A binder at this site had to cover scattered hydrophobic patches while satisfying the charged side chains and exposed backbone between them. The target was a RanBD1 domain-containing protein from Cryptosporidium, possibly a single domain of it. All structures and outcomes here were computed, and none was tested experimentally.

Target sequence: MEYTNRKLYGGAITLNIPKEFDDISNVRDIPDHQEVFVDEFSESSIIVEILDPIDFAGCRNVAEYYFMDISEFNSSLDTRIIYSEPLSTYSNDLEISKCFGNQKLDKRYPDGIRREELDLYLLVLRVVSKKADIVISFNNPTGCAAIKKSLHKNTDNRRHTEKEIREIMDEILRSFIIKDYNLFL

The starting design, a 63-residue minibinder and the first running best: MRRRKEINYEKEKIFAVDLDDDDDGVRLVFFSRDEDGQAFLFILSLNSKGRLSIRYYFVYIRD

The predicted pose of the binder on its target:
Amino acid sequence: MEYTNRKLYGGAITLNIPKEFDDISNVRDIPDHQEVFVDEFSESSIIVEILDPIDFAGCRNVAEYYFMDISEFNSSLDTRIIYSEPLSTYSNDLEISKCFGNQKLDKRYPDGIRREELDLYLLVLRVVSKKADIVISFNNPTGCAAIKKSLHKNTDNRRHTEKEIREIMDEILRSFIIKDYNLFL
Amino acid sequence: MRRRKEINYEKEKIFAVDLDDDDDGVRLVFFSRDEDGQAFLFILSLNSKGRLSIRYYFVYIRD
């Protein structure tokens, strides 16, 4: 897997994204707190968001909380968590949490409603000093044979396996650097 | 519920992105929401044979 070092939020954060993913973060309706990367061939996306941390009242399964919140937003018909890791210390000022699972939903497209299956990997980096949760998601559509038939003829490596997703997200975590802490207000 | 963090950053926003991934056509990206407020991205591709295709990426954005 070949990676490109990307500058997020004007360079305040850097991390490595697979070279096949295109940066579309500046498309007008994408809000300022999000950076978005898409791979046309696999239809996968990587989204980075900067959020207020969730309630500190003993909740340590932070990525699982965000996973279930996203499941509700997607109106998931069947949500399955495969594994979840609670917050743990990663470095002096960073805690991390992870969640990987699957959601099944009816997705409305301009040409009709399709039954979709989505693998979703969440990596949460909690910046303790700045009270910020940086949520990085890998969205991997799976399962729909009709979508498969309508996609590009060059479909090699079209879908990512769980192992490939984990390897990508591990590289994102390894390469993650906050260059300018004044990003967080 | 997810709530955006206030950050010291503002994008220069554009209407659509030209994805210069392949030299045999034109590829543009647009953002849209469905009737339920779910967000997705269109990629409009016009290949060298004049064939138009539309692809959609699943995007979950709370504004």

## Trial 1: Y9F/Q38E

The binder's loop residue Tyr9 lay against target Tyr9 and Gly10, while strand residue Gln38 grazed target Phe73 and Lys107. The variant's predicted verdict was inconsequential, and it was set aside. Phe9 kept the same packing, suggesting the hydroxyl was dispensable, and Glu38 only brushed target Lys107.

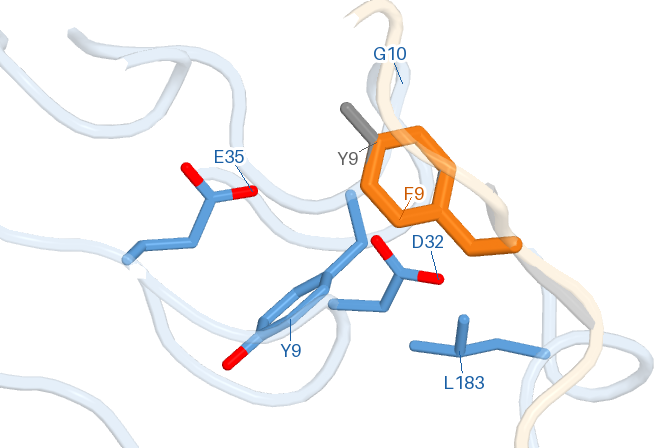
Y9F near target Tyr9 and Gly10, with the old side chain gray, the new one orange and target residues blue. These views use one predicted model apiece and draw its polar contacts as dashes; some don't hold up in repeat predictions, and the text doesn't count them.

## Trial 2: F15W/R27K

Binder Phe15, in a loop, rested on target Arg28, and strand residue Arg27 formed a salt bridge with target Glu40. Following F15W/R27K, the target was predicted to be bound about as well as by the running best, which stayed. Both contacts survived, probably because ring and charge were conserved.

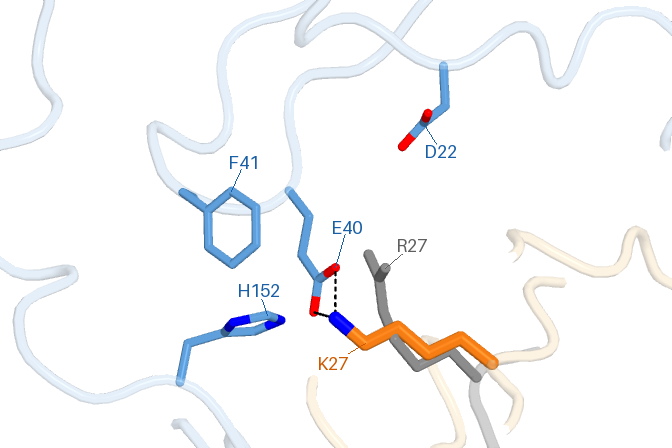
R27K near target Asp22 and Glu40.

## Trial 3: Q38D/R55I/Y57H/V59L

On the binder's last strand, Arg55 engaged target Glu40, Glu43 and His152, and Tyr57 met both glutamates. Binder Gln38 made only glancing contact, and Val59 nothing steady. With these substitutions, engagement was predicted to be impaired, and they were dropped. No reliable pose emerged. Losing a cation beside acidic residues may have hurt, but no substitution was isolated.

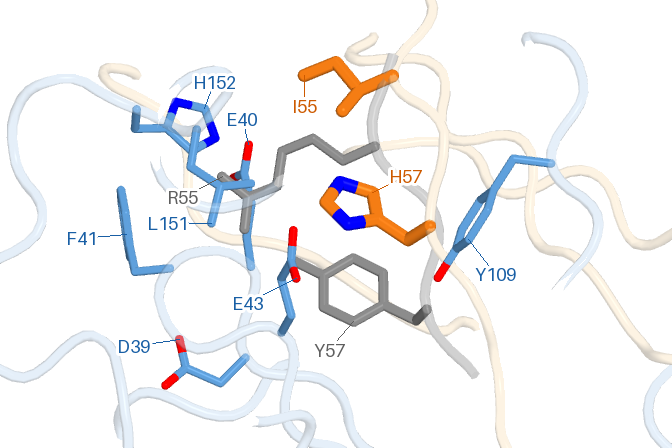
R55I/Y57H laid onto the earlier design's pose, near target Glu40, Glu43 and His152.

## Trial 4: R3K/Y57F

Binder Arg3, in the N-terminal loop, paired backbones with target Asp52. Binder Tyr57 packed against target Glu40 and Glu43 and hydrogen-bonded to the former's backbone. The computed outcome was a gain in binding, and this became the running best.

Lys3 kept the backbone pairing. Phe57 gave up the hydrogen bond but reached target Val38, which may suit a nonpolar ring. Salt bridges also formed from binder Arg27 to target Asp22 and from binder Arg33 to target Asp29, so the credit could not be assigned.

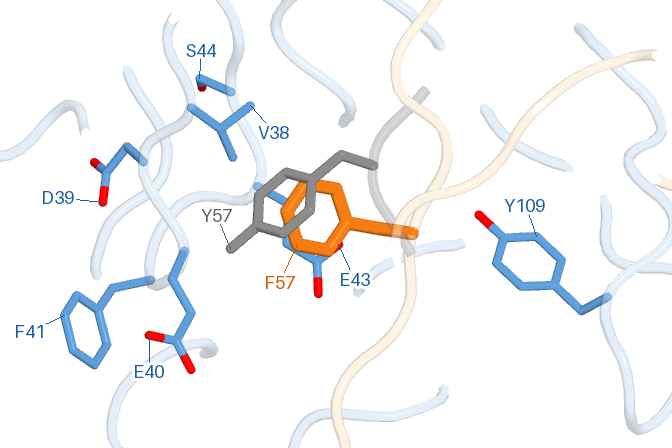
Y57F near target Val38, Glu40 and Glu43.

## Trial 5: Y9F/I14K/F15E/D34N

In the binder's long loop, Tyr9 touched target Tyr9 and Gly10, Ile14 paired backbones with target Asn26 and Arg28, and Phe15 leaned on that arginine. Binder strand residue Asp34 skimmed target Arg108. The set was predicted to be beneficial for binding and was carried forward.

Phe9 packed as before, and Lys14 kept the backbone bonds. Glu15 added a salt bridge to target Arg28, while Asn34 and the unchanged Gln38 hydrogen-bonded to the backbone of target Arg108. These polar pairings plausibly mattered more than Y9F, which had been part of a neutral variant.

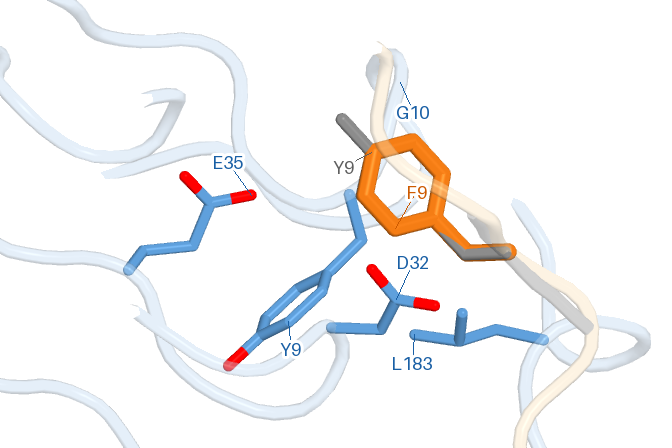
Y9F near target Tyr9 and Gly10.

## Trial 6: S53T/Y60P

Binder strand residue Ser53 grazed target His152, and loop residue Tyr60 packed against target Leu105, Lys107, Leu118 and Asn139. The modelled verdict was beneficial, and the variant became the running best.

Thr53 made no steady contact. Pro60 sat on target Ile47 and Asn139, and binder Ile61 gained packing on target Asp29 and Ile30. Proline's restricted backbone may have positioned the tail favorably.

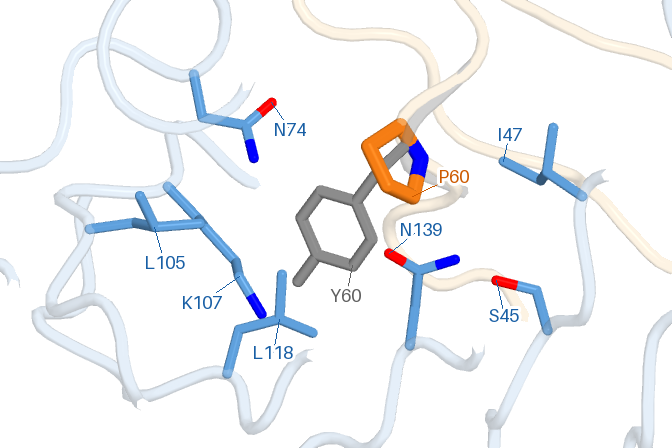
Y60P near target Ile47, Lys107 and Asn139.

## Trial 7: K14V/R55K

Binder Lys14 paired backbones with target Asn26 and Arg28, and Arg55 formed salt bridges with target Glu40 and Glu43. Following K14V/R55K, the target was expected to be bound about equally well, so the running best stood. Val14 kept the backbone bonds, which need no particular side chain. Lys55 still touched target Glu40 but lost the salt bridges, suggesting they were not essential.

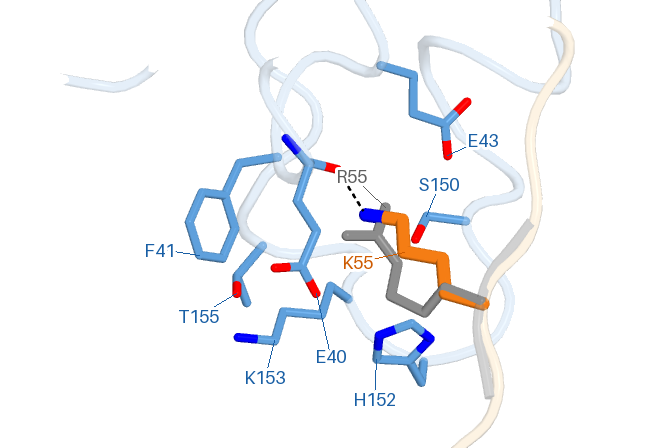
R55K near target Glu40 and Glu43.

## Trial 8: K11R/P60Q

Binder loop residue Lys11 hydrogen-bonded to the backbone of target Ser25, Pro31 and Gln34, while Pro60 rested on target Ile47 and Asn139. With this pair, engagement was predicted to be severely impaired, and it was discarded.

Arg11 lost the bond to target Pro31 but gained a salt bridge with target Glu35. Gln60 hydrogen-bonded to target Ser137 and Asn139. The new bonds perhaps could not replace a compact ammonium group among backbone carbonyls, or proline's rigidity.

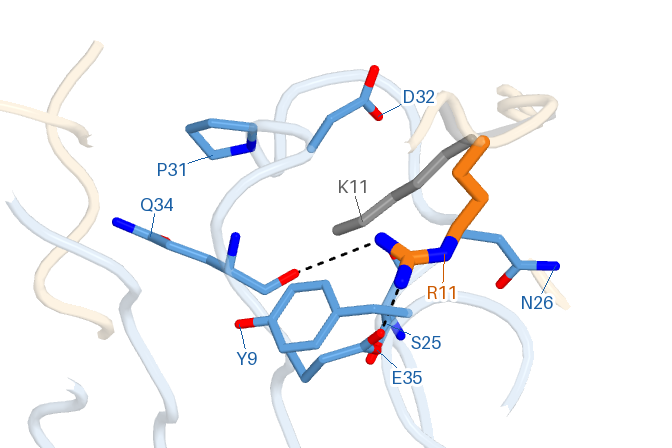
K11R near target Ser25, Pro31, Gln34 and Glu35.

## Trial 9: I7A/I61Q

Binder loop residue Ile7 nestled among target Tyr9, His33, Ile50 and Leu183, and Ile61 lay on target Asp29 and Ile30. The computed outcome was a large loss of binding, and neither substitution was kept. The complex could not be modelled with confidence. Both removed hydrophobic surface, so either could have cost an anchor.

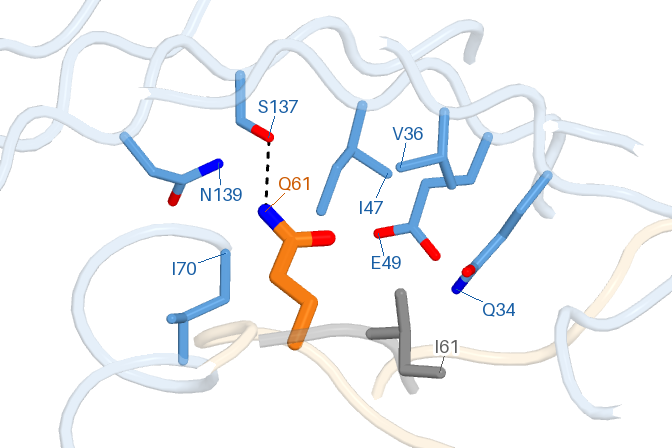
I61Q near target Gln34, Val36 and Ile47.

## Trial 10: V17L/F40L

On the binder's strands, Val17 touched target Val27, and Phe40 packed against target Arg108 and Tyr109. The pair was predicted to be beneficial for binding and became the running best.

The longer Leu17 reached target Ile24 as well as Val27. Leu40 shifted to target Pro110, and binder Phe58 took over the packing on target Arg108 and Tyr109. A better nonpolar fit may have outweighed the salt bridge lost between binder Arg55 and target Glu43.

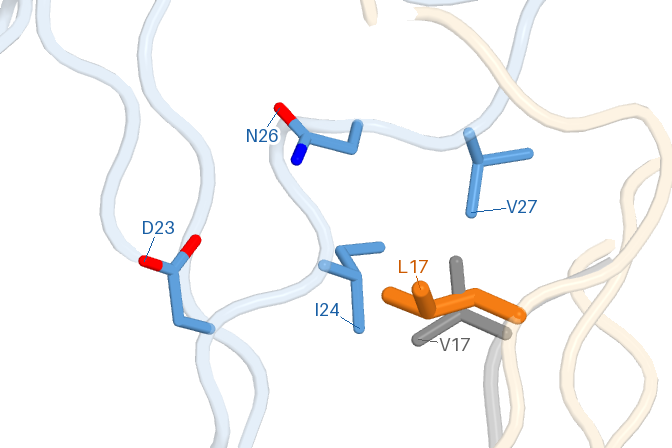
V17L near target Ile24 and Val27.

## Trial 11: E12D/L19F/F31Y/F58Y

Binder loop residue Glu12 brushed target Asn26. On the binder's strands, Leu19 met target Asp22 and Ile24, Phe31 covered target Ile24, Val27, Asp29 and Ile30, and Phe58 lay along target Lys107 to Tyr109. The predicted verdict was strongly detrimental, and the set was dropped.

Asp12 changed little, and Phe19 added target Asp23. Tyr31 lost target Ile24, while Tyr58 left target Arg108 and Tyr109 and hydrogen-bonded to target Asn74. Binder Gln38 also lost its bonds to the target backbone. The added hydroxyls may have displaced well-seated rings.

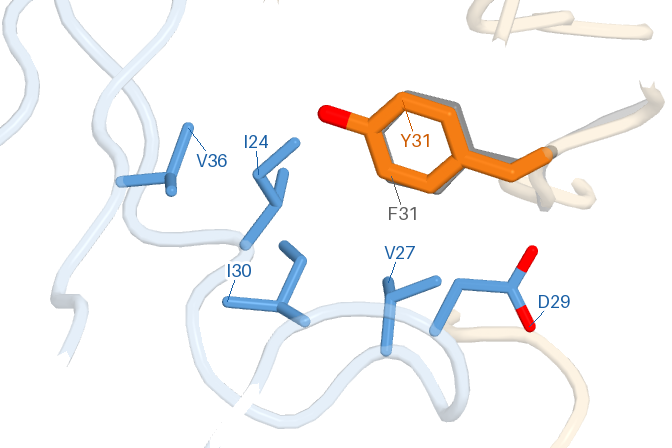
F31Y near target Ile24, Val27 and Ile30.

## Trial 12: K5Q/E6I/L17S/P60Y

Binder loop residue Lys5 hydrogen-bonded to the backbone of target Lys130, Lys131 and Leu185, and Glu6 paired backbones with that leucine. Binder Leu17 covered target Ile24 and Val27, and Pro60 target Ile47 and Asn139. Following these substitutions, the target was predicted to be bound far worse than by the running best, which was retained.

Gln5 lost the bonds to target Lys130 and Leu185, Ile6 lost its backbone pairing, and Ser17 made no steady contact. Tyr60 packed broadly, including on target Ile70 and Phe73, but apparently could not compensate.

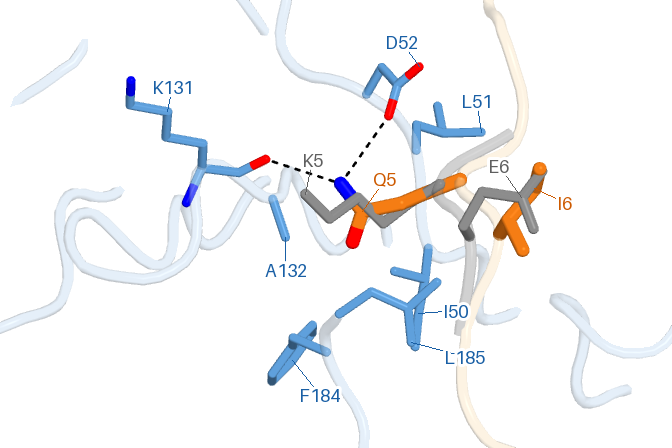
K5Q/E6I near target Ile50, Lys131 and Leu185.

## Trial 13: R2S/D36E

In the binder's loops, Arg2 formed a salt bridge with target Glu49, and Asp36 with target Arg108. With R2S/D36E, engagement was expected to be preserved, and the running best stayed. Ser2 traded its bridge for hydrogen bonds to target Asp69, and Glu36 kept its own. Both positions seemed tolerant when a polar partner remained.

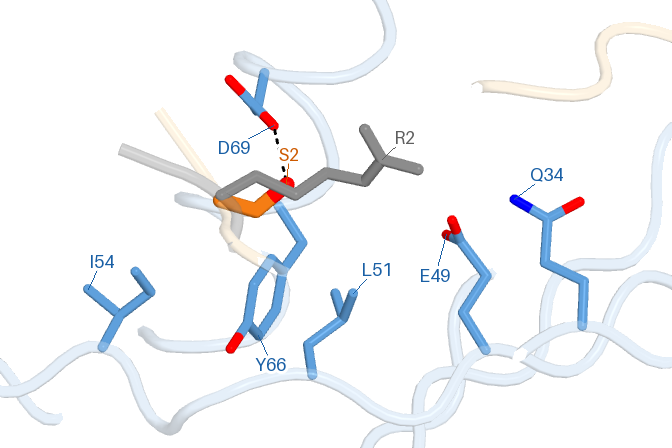
R2S near target Glu49, Tyr66 and Asp69.

## Trial 14: K5V/F57H

Binder Lys5 bonded to the backbone of target Ile50, Lys130, Lys131 and Leu185, and Phe57 packed against target Val38, Glu40 and Glu43. The modelled outcome was a large loss of binding, and the pair was discarded.

Val5 still packed but made none of those hydrogen bonds, and binder Glu6 lost its pairing with target Leu185. His57 touched only target Glu43. Losing lysine's reach and charge, or the nonpolar ring, could explain the result.

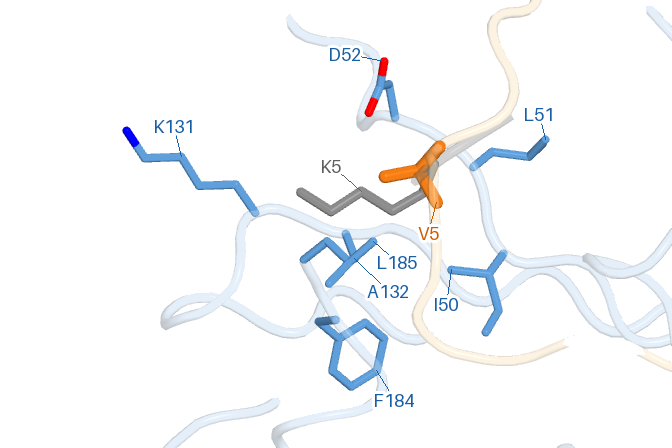
K5V near target Ile50, Lys131 and Leu185.

## Trial 15: R27Q/D36N/I61L/R62H

Binder Arg27 bridged target Asp22 and Glu40, Asp36 bridged target Arg108, and Ile61 touched target Asp29 and Ile30. Binder tail residue Arg62 paired with target Glu49 and packed against target Ile70 and Phe73. The set was predicted to be strongly detrimental to binding and was dropped. No dependable pose was found. Neutralizing several salt-bridging residues together was a plausible cause.

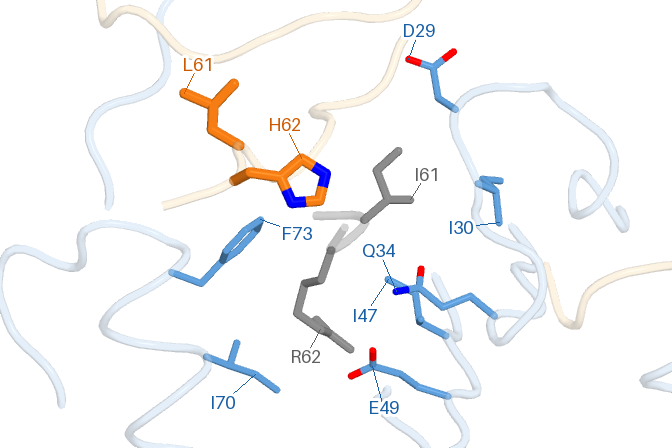
R62H/I61L laid onto the earlier design's pose, near target Ile30, Glu49 and Phe73.

## Trial 16: F30L/I43L

On the binder's strands, Phe30 grazed target Val27, and Ile43 rested on target Glu40. The computed verdict was strongly detrimental, so the running best stood. Both leucines kept those contacts, although binder Asp36 and Gln38 lost packing on target Arg108 and Lys107, respectively. The contacts did not explain so large a drop.

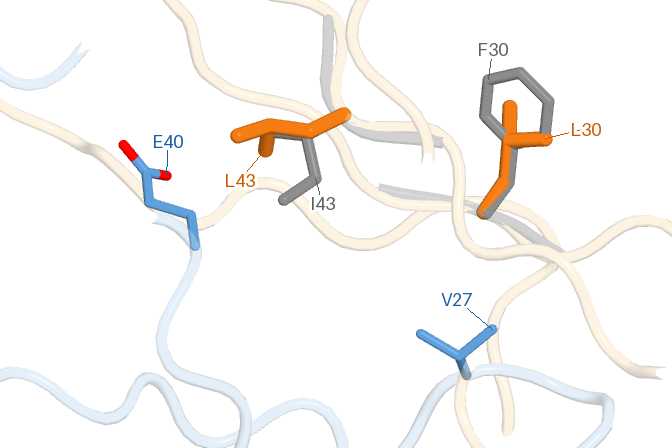
I43L/F30L near target Val27 and Glu40.

## What the predictions favored

The overall best came from trial 10 and carried R3K/Y9F/I14K/F15E/V17L/D34N/F40L/S53T/Y57F/Y60P. It was predicted to bind far better than the starting design, with a confidently modelled interface.

Final sequence: MRKRKEINFEKEKKEALDLDDDDDGVRLVFFSRNEDGQALLFILSLNSKGRLTIRYFFVPIRD

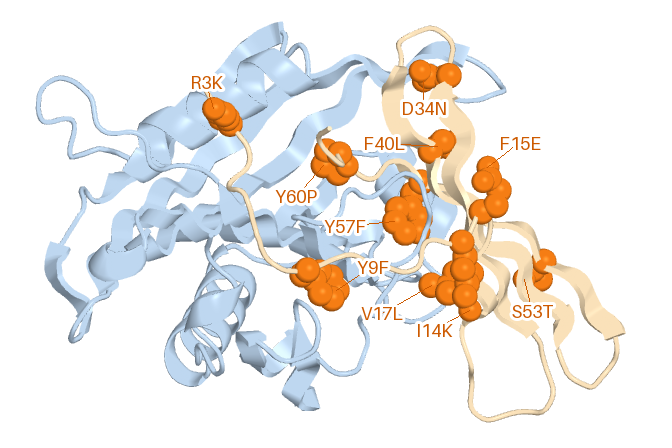
The final complex, with the target pale blue, the binder pale orange and side chains that differ from the start as orange spheres.

Because substitutions came in groups, each preference was an inference. The predictions favored lysines at binder positions 5 and 11 to bond with target backbone, and Ile7 in the hydrophobic cluster between them. They favored nonpolar binder side chains elsewhere too: Leu17 and Phe31 over target Ile24 and Val27, Phe57 by target Val38, Leu40 and Phe58 along target Lys107 to Pro110, and Pro60 and Ile61 in the tail.

The favored charges were complementary, with binder acids at 15 and 36 facing target Arg28 and Arg108, and binder cations at 27 and 62 facing target Glu40 and Glu49. Binder positions 2, 9 and 14 looked more forgiving. The predictions argued against replacing either anchoring lysine or Pro60, shrinking hydrophobic anchors or making them polar, neutralizing several charges at once, and assuming that conservative changes at binder Phe30 and Ile43 were safe.